# Shaping an antibody against a DUF1428 protein

The starting design was an antibody Fv set against a largely helical face of a DUF1428 domain-containing protein from Bacillales. All structures and binding changes here were computed predictions, not measurements. Residues are numbered sequentially along each chain.

Target: MYLEIYLYPVLEENKEQFLKINREAERIYKEYGAIESKTFTAASIQPEYGCSGMVSAVELHESEILMLEINRYHNKDHHSQVLEKVDNDEQIEKLYNQMTKVIDVSRTVRGEFK

Starting design: VH: QVQLVQSGAEVKKPGSSVKVSCKASGGSIRIYVISWVRQAPGQGLEWMGWIFQVLSTTNYAQKFQGRVIITADESSNTAYMELNSLKSEDTAVYYCAKSSPRFSGALRDGPGNALGIWGQGTMVTVSS VL: DIVLTQTPLSLPVSLGDQASISCRSSQSVLDDDGDNYFHWYLQKPGQSPKLLIYKVSKRHSGVPDRFSGSGSGTDFTLKISRVEAEDLGVYFCSQTDPNYNITFGAGTKLELK

In CDR-H1, heavy-chain R30 hydrogen-bonded to target N97 and T100, while heavy-chain I31 and Y32 met the same helix around E93. Heavy-chain V54 and L55 rested on target V105, heavy-chain F103 lay against target I92 and Y96, and light-chain K58 formed a salt bridge with target E84.

## The flanks of CDR-H3

The first design made heavy-chain G112→K, where glycine had no lasting target contact. It was predicted to be a comparable hit to the parent sequence. Lysine found no partner either and was not kept.

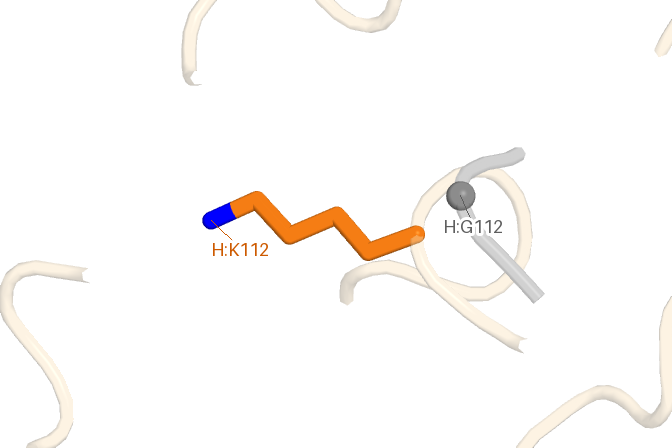
Heavy-chain G112→K is shown with the old residue gray and the new orange; target residues, blue in close-ups, are too distant to appear. Only one of the repeated predictions is pictured each time, with dashes for its possible hydrogen bonds; the discussion ignores those that don't recur across predictions.

Heavy-chain S100→R replaced another residue without a steady partner. In its presence, predicted binding appeared enhanced. Arginine formed a salt bridge with target E84, probably because it offered both reach and positive charge. The pose shifted: heavy-chain P101 and S104 engaged target D87, and light-chain D33 met target K76. This design became the parent sequence.

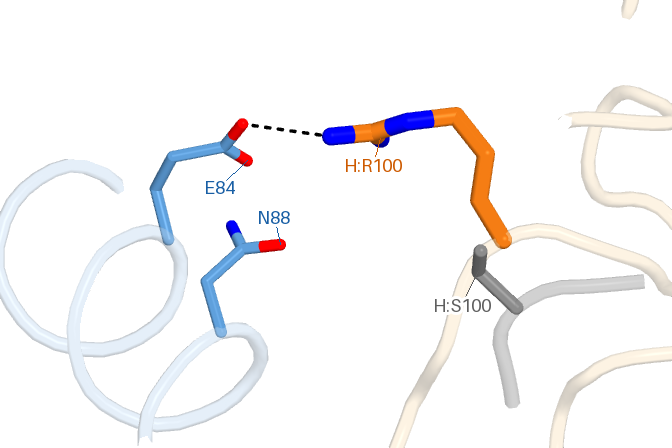
Heavy-chain S100→R is shown with target E84 and N88.

## CDR-H1 and the facing helix

Heavy-chain I31→R changed a side chain nestled against target E93, Y96 and N97. This substitution worsened modelled binding greatly. The antibody could not be placed reliably, but a long, charged residue plausibly fitted this spot less well than compact, nonpolar isoleucine.

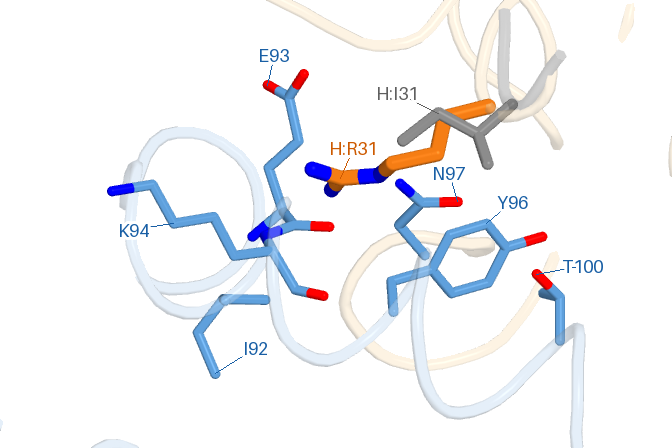
Heavy-chain I31→R is overlaid on the earlier pose, near target E93, Y96 and N97.

## Around target D87 and Y96

The next design combined heavy-chain F52→Y, P101→F and L107→S. The proline had rested on target D87, while the other two grazed target Y96. The result was a weaker predicted hit than the parent sequence. The new tyrosine hydrogen-bonded to target Y96 and the new phenylalanine packed against it, but heavy-chain S104 lost a hydrogen bond to target D87. Removing the rigid proline may have disturbed the loop, though its effect was not isolated.

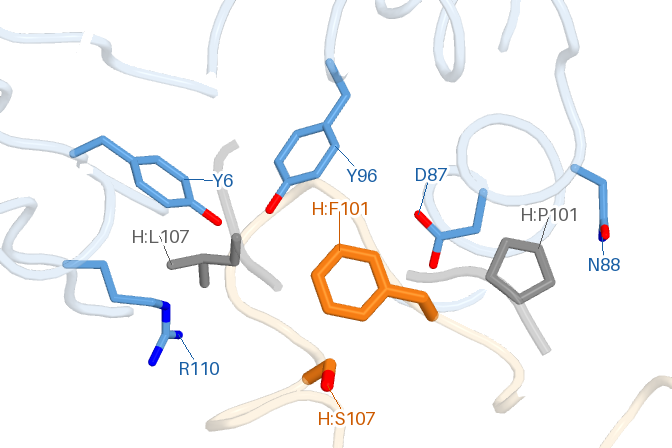
Heavy-chain P101→F and L107→S are shown with target Y6, D87 and Y96.

Heavy-chain F103→Y, S104→P and A106→L came together. The phenylalanine had packed against target I92, E93 and Y96, the serine against target L83, and both hydrogen-bonded to target D87; the alanine brushed target Y96 and V105. With these substitutions, predicted binding appeared diminished. Tyrosine held no steady contact, proline's backbone bonded to target Y6, and leucine reached target A25 and M99. These contacts apparently could not replace the old ones.

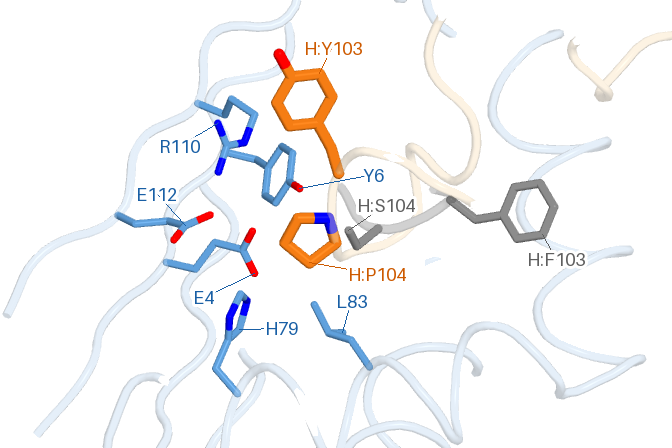
Heavy-chain F103→Y and S104→P appear near target Y6 and L83, with the old binder overlaid on the new pose.

Heavy-chain F103→W, made alone, enlarged the ring that sat on target I92, E93 and Y96. It worsened computed binding. Tryptophan settled against target A25, Y96 and M99 in a shifted pose, breaking the heavy-chain R100 salt bridge and the heavy-chain S104 bonds to target D87. Accommodating the larger ring probably pulled the loop from its polar partners.

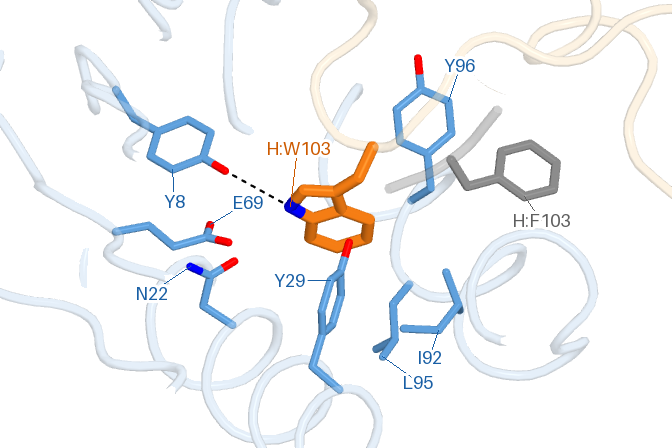
Heavy-chain F103→W is shown with target Y29, I92 and Y96.

Heavy-chain F103→N exchanged the same packed ring for a small amide. This binder was a weaker predicted hit than the parent sequence. Asparagine touched target L83, and although heavy-chain R108 moved onto target D87 and I92, heavy-chain S104 lost its bonds to that aspartate. The amide likely lacked the nonpolar surface needed to seat the loop.

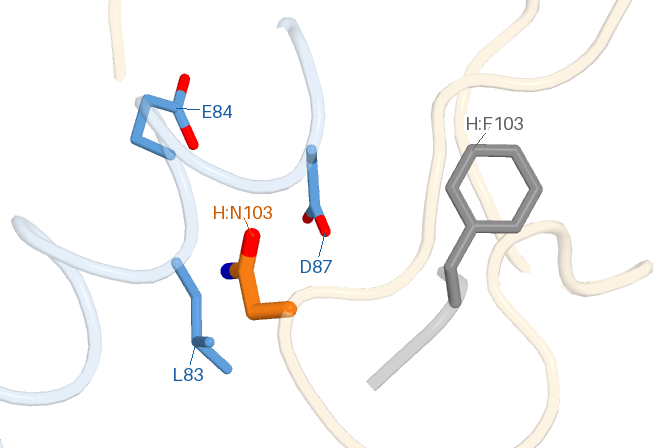
Heavy-chain F103→N appears near target L83, E84 and D87, with the old binder overlaid on the new pose.

## Across the heavy and light chains

Another design joined heavy-chain I31→L, V54→T and S104→G. Isoleucine had contacted target E93, Y96 and N97, valine target T100 and V105, and serine target L83 and D87. In their place, the new residues left predicted binding sharply diminished. No dependable pose emerged, so the effects of altered branching, added polarity and a looser backbone could not be separated.

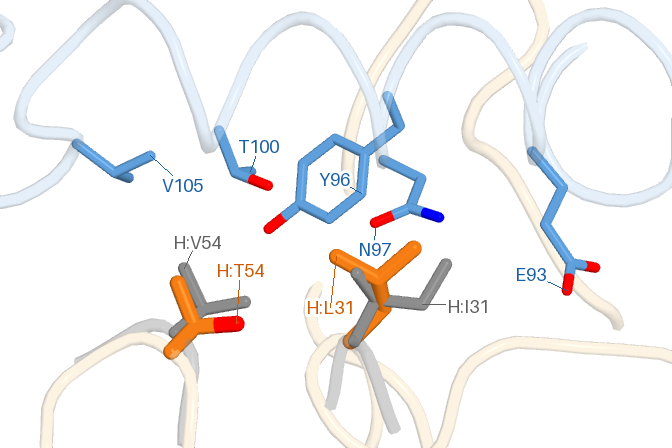
Heavy-chain I31→L and V54→T are overlaid on the earlier pose, near target Y96, T100 and V105.

Heavy-chain S28→A and P101→L accompanied light-chain D33→T. The serine had skimmed target E93 and N97, the proline lay on target D87, and the aspartate formed a salt bridge with target K76. This combination worsened modelled binding. Alanine and leucine made only glancing contact, and threonine touched target K76 without pairing charges. Despite some new contacts nearby, heavy-chain R30 and S104 lost hydrogen bonds, which may have added to the cost.

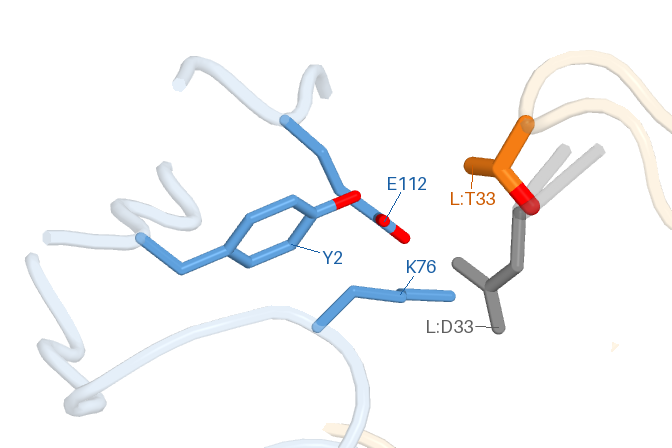
Light-chain D33→T appears near target K76 and E112, with the old binder overlaid on the new pose.

Heavy-chain I31→K and R102→L were combined with light-chain Y54→W. The isoleucine had lain along the target's Y96 helix, the arginine grazed target D87, and the framework tyrosine hydrogen-bonded to target E84. The design was predicted to be a far weaker hit than the parent sequence. Its placement was too uncertain to explain why, although every design altering heavy-chain I31 had fared similarly.

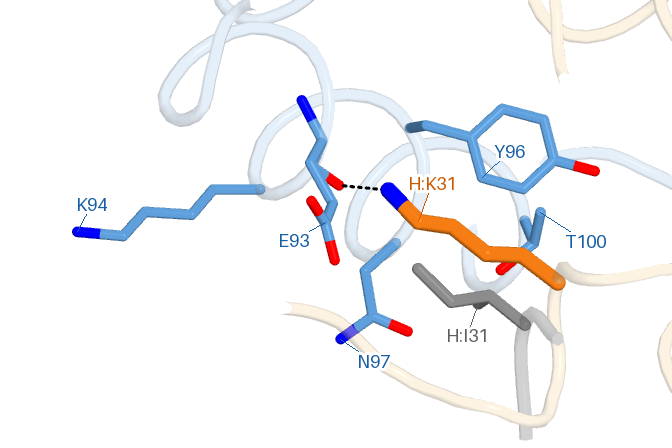
Heavy-chain I31→K is shown with target E93, Y96 and N97.

Heavy-chain S28→T and S104→L came with light-chain D33→Q, changing residues that had respectively skimmed target E93 and N97, bonded to target D87 and paired with target K76. In their presence, computed binding appeared diminished. Threonine remained peripheral, glutamine hydrogen-bonded to target K76, and leucine packed against target Y6 and Y8. The pose shifted, and light-chain Y54 lost its bond to target E84. New nonpolar packing seemingly did not repay the lost polar contacts.

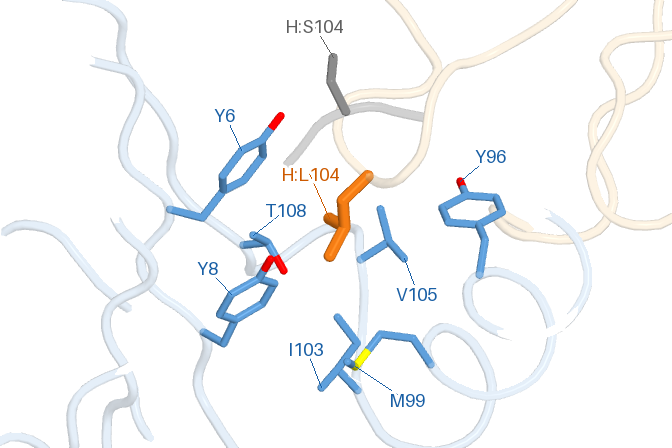
Heavy-chain S104→L appears near target Y6 and Y8, with the old binder overlaid on the new pose.

## CDR-H3 and neighbouring CDR-H2

Heavy-chain F103→K put a charge where the ring had met target I92, E93 and Y96. It worsened predicted binding. Lysine found no stable partner, heavy-chain S104 lost a bond to target D87, and light-chain D33 left target K76. Since tyrosine, tryptophan and asparagine had also failed to reproduce phenylalanine's contacts, both its size and its nonpolar character probably mattered.

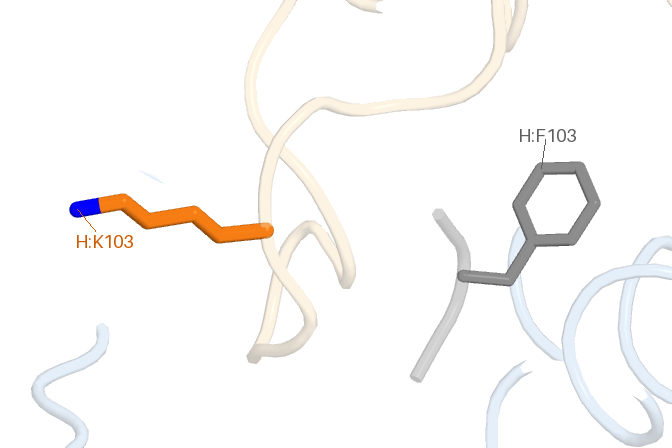
Heavy-chain F103→K appears with the old binder overlaid on the new pose and no target residue near enough to draw.

Heavy-chain G105→I added bulk where glycine had just brushed target Y6. The binder was a comparable predicted hit to the parent sequence. Isoleucine packed against target Y8, but the light-chain D33 salt bridge disappeared, perhaps cancelling the gain. Glycine was retained.

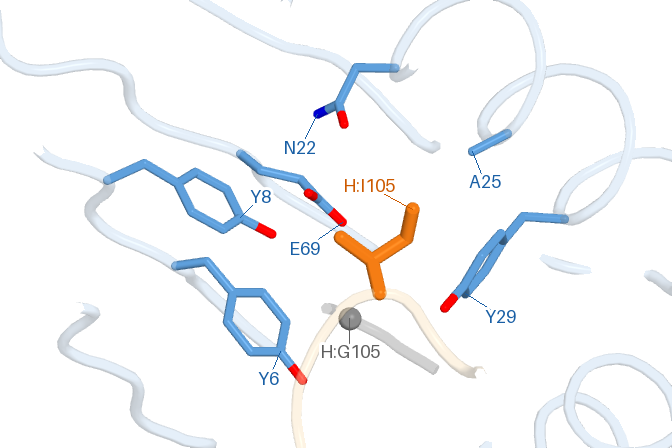
Heavy-chain G105→I is shown with target Y6, Y8 and Y29.

Heavy-chain R100→T replaced the arginine paired with target E84. With threonine present, modelled binding appeared diminished. It made no steady contact, and heavy-chain P101 slipped off target D87. Like the original serine, it presumably lacked the necessary length and charge.

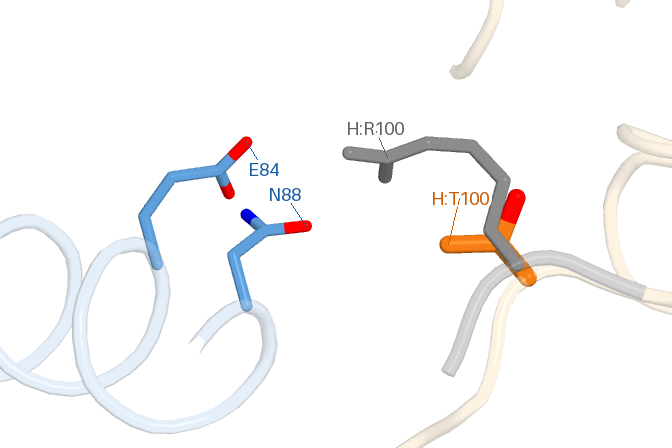
Heavy-chain R100→T is shown with target E84 and N88.

Heavy-chain F52→Y and L107→S returned, now with heavy-chain S56→R. The phenylalanine and leucine had grazed target Y96, while the old serine had no regular partner. This set improved predicted binding and was carried forward. Tyrosine hydrogen-bonded to target Y96, the new serine only brushed it, and arginine made no steady contact. The added hydroxyl was a plausible cause, though no substitution was isolated. The contrast with the earlier trio suggested that heavy-chain P101→F had hurt, that heavy-chain S56→R helped indirectly, or both.

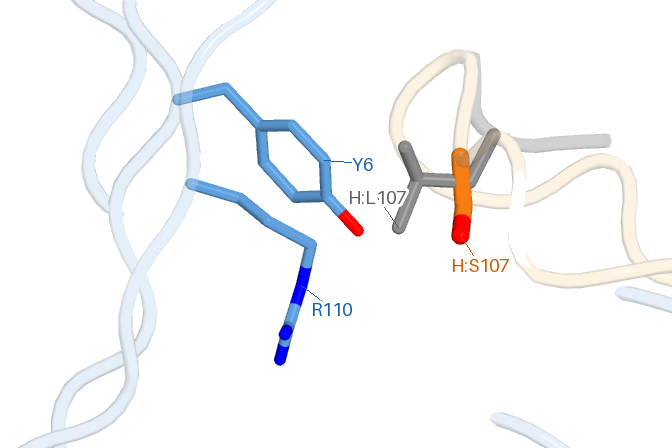
Heavy-chain L107→S is shown with target Y6 and R110.

## The whole interface

The best design carried heavy-chain F52→Y, S56→R, S100→R and L107→S. Its predicted binding was far better than the starting design's, with moderate confidence in the modelled interface.

Final design: VH: QVQLVQSGAEVKKPGSSVKVSCKASGGSIRIYVISWVRQAPGQGLEWMGWIYQVLRTTNYAQKFQGRVIITADESSNTAYMELNSLKSEDTAVYYCAKSRPRFSGASRDGPGNALGIWGQGTMVTVSS VL: DIVLTQTPLSLPVSLGDQASISCRSSQSVLDDDGDNYFHWYLQKPGQSPKLLIYKVSKRHSGVPDRFSGSGSGTDFTLKISRVEAEDLGVYFCSQTDPNYNITFGAGTKLELK

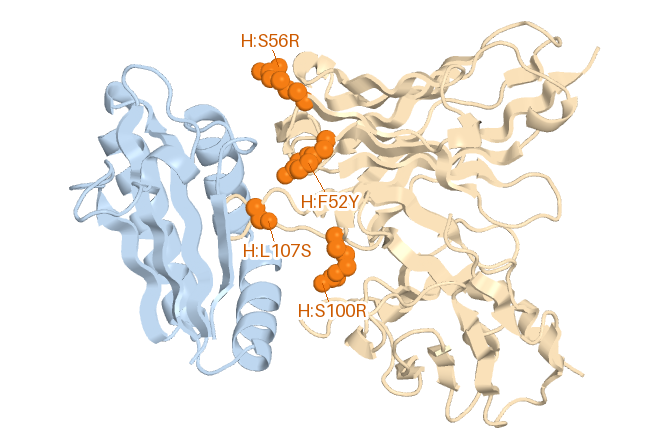
The final complex shows the target pale blue and the binder pale orange, with side chains that differ from the start as orange spheres.

The predictions favored a long, positive side chain at heavy-chain 100 for target E84, phenylalanine at heavy-chain 103 against target E93 and Y96, and isoleucine at heavy-chain 31 on the same helix. Less directly, they supported heavy-chain P101 and the small, hydrogen-bonding S104 beside target D87, tyrosine at heavy-chain 52 for target Y96, and retaining light-chain D33 and Y54. They disfavored positive charge at heavy-chain 31, larger or more polar residues at heavy-chain 103, and extra CDR-H3 bulk that gained packing at the expense of bonds to target E84 and D87.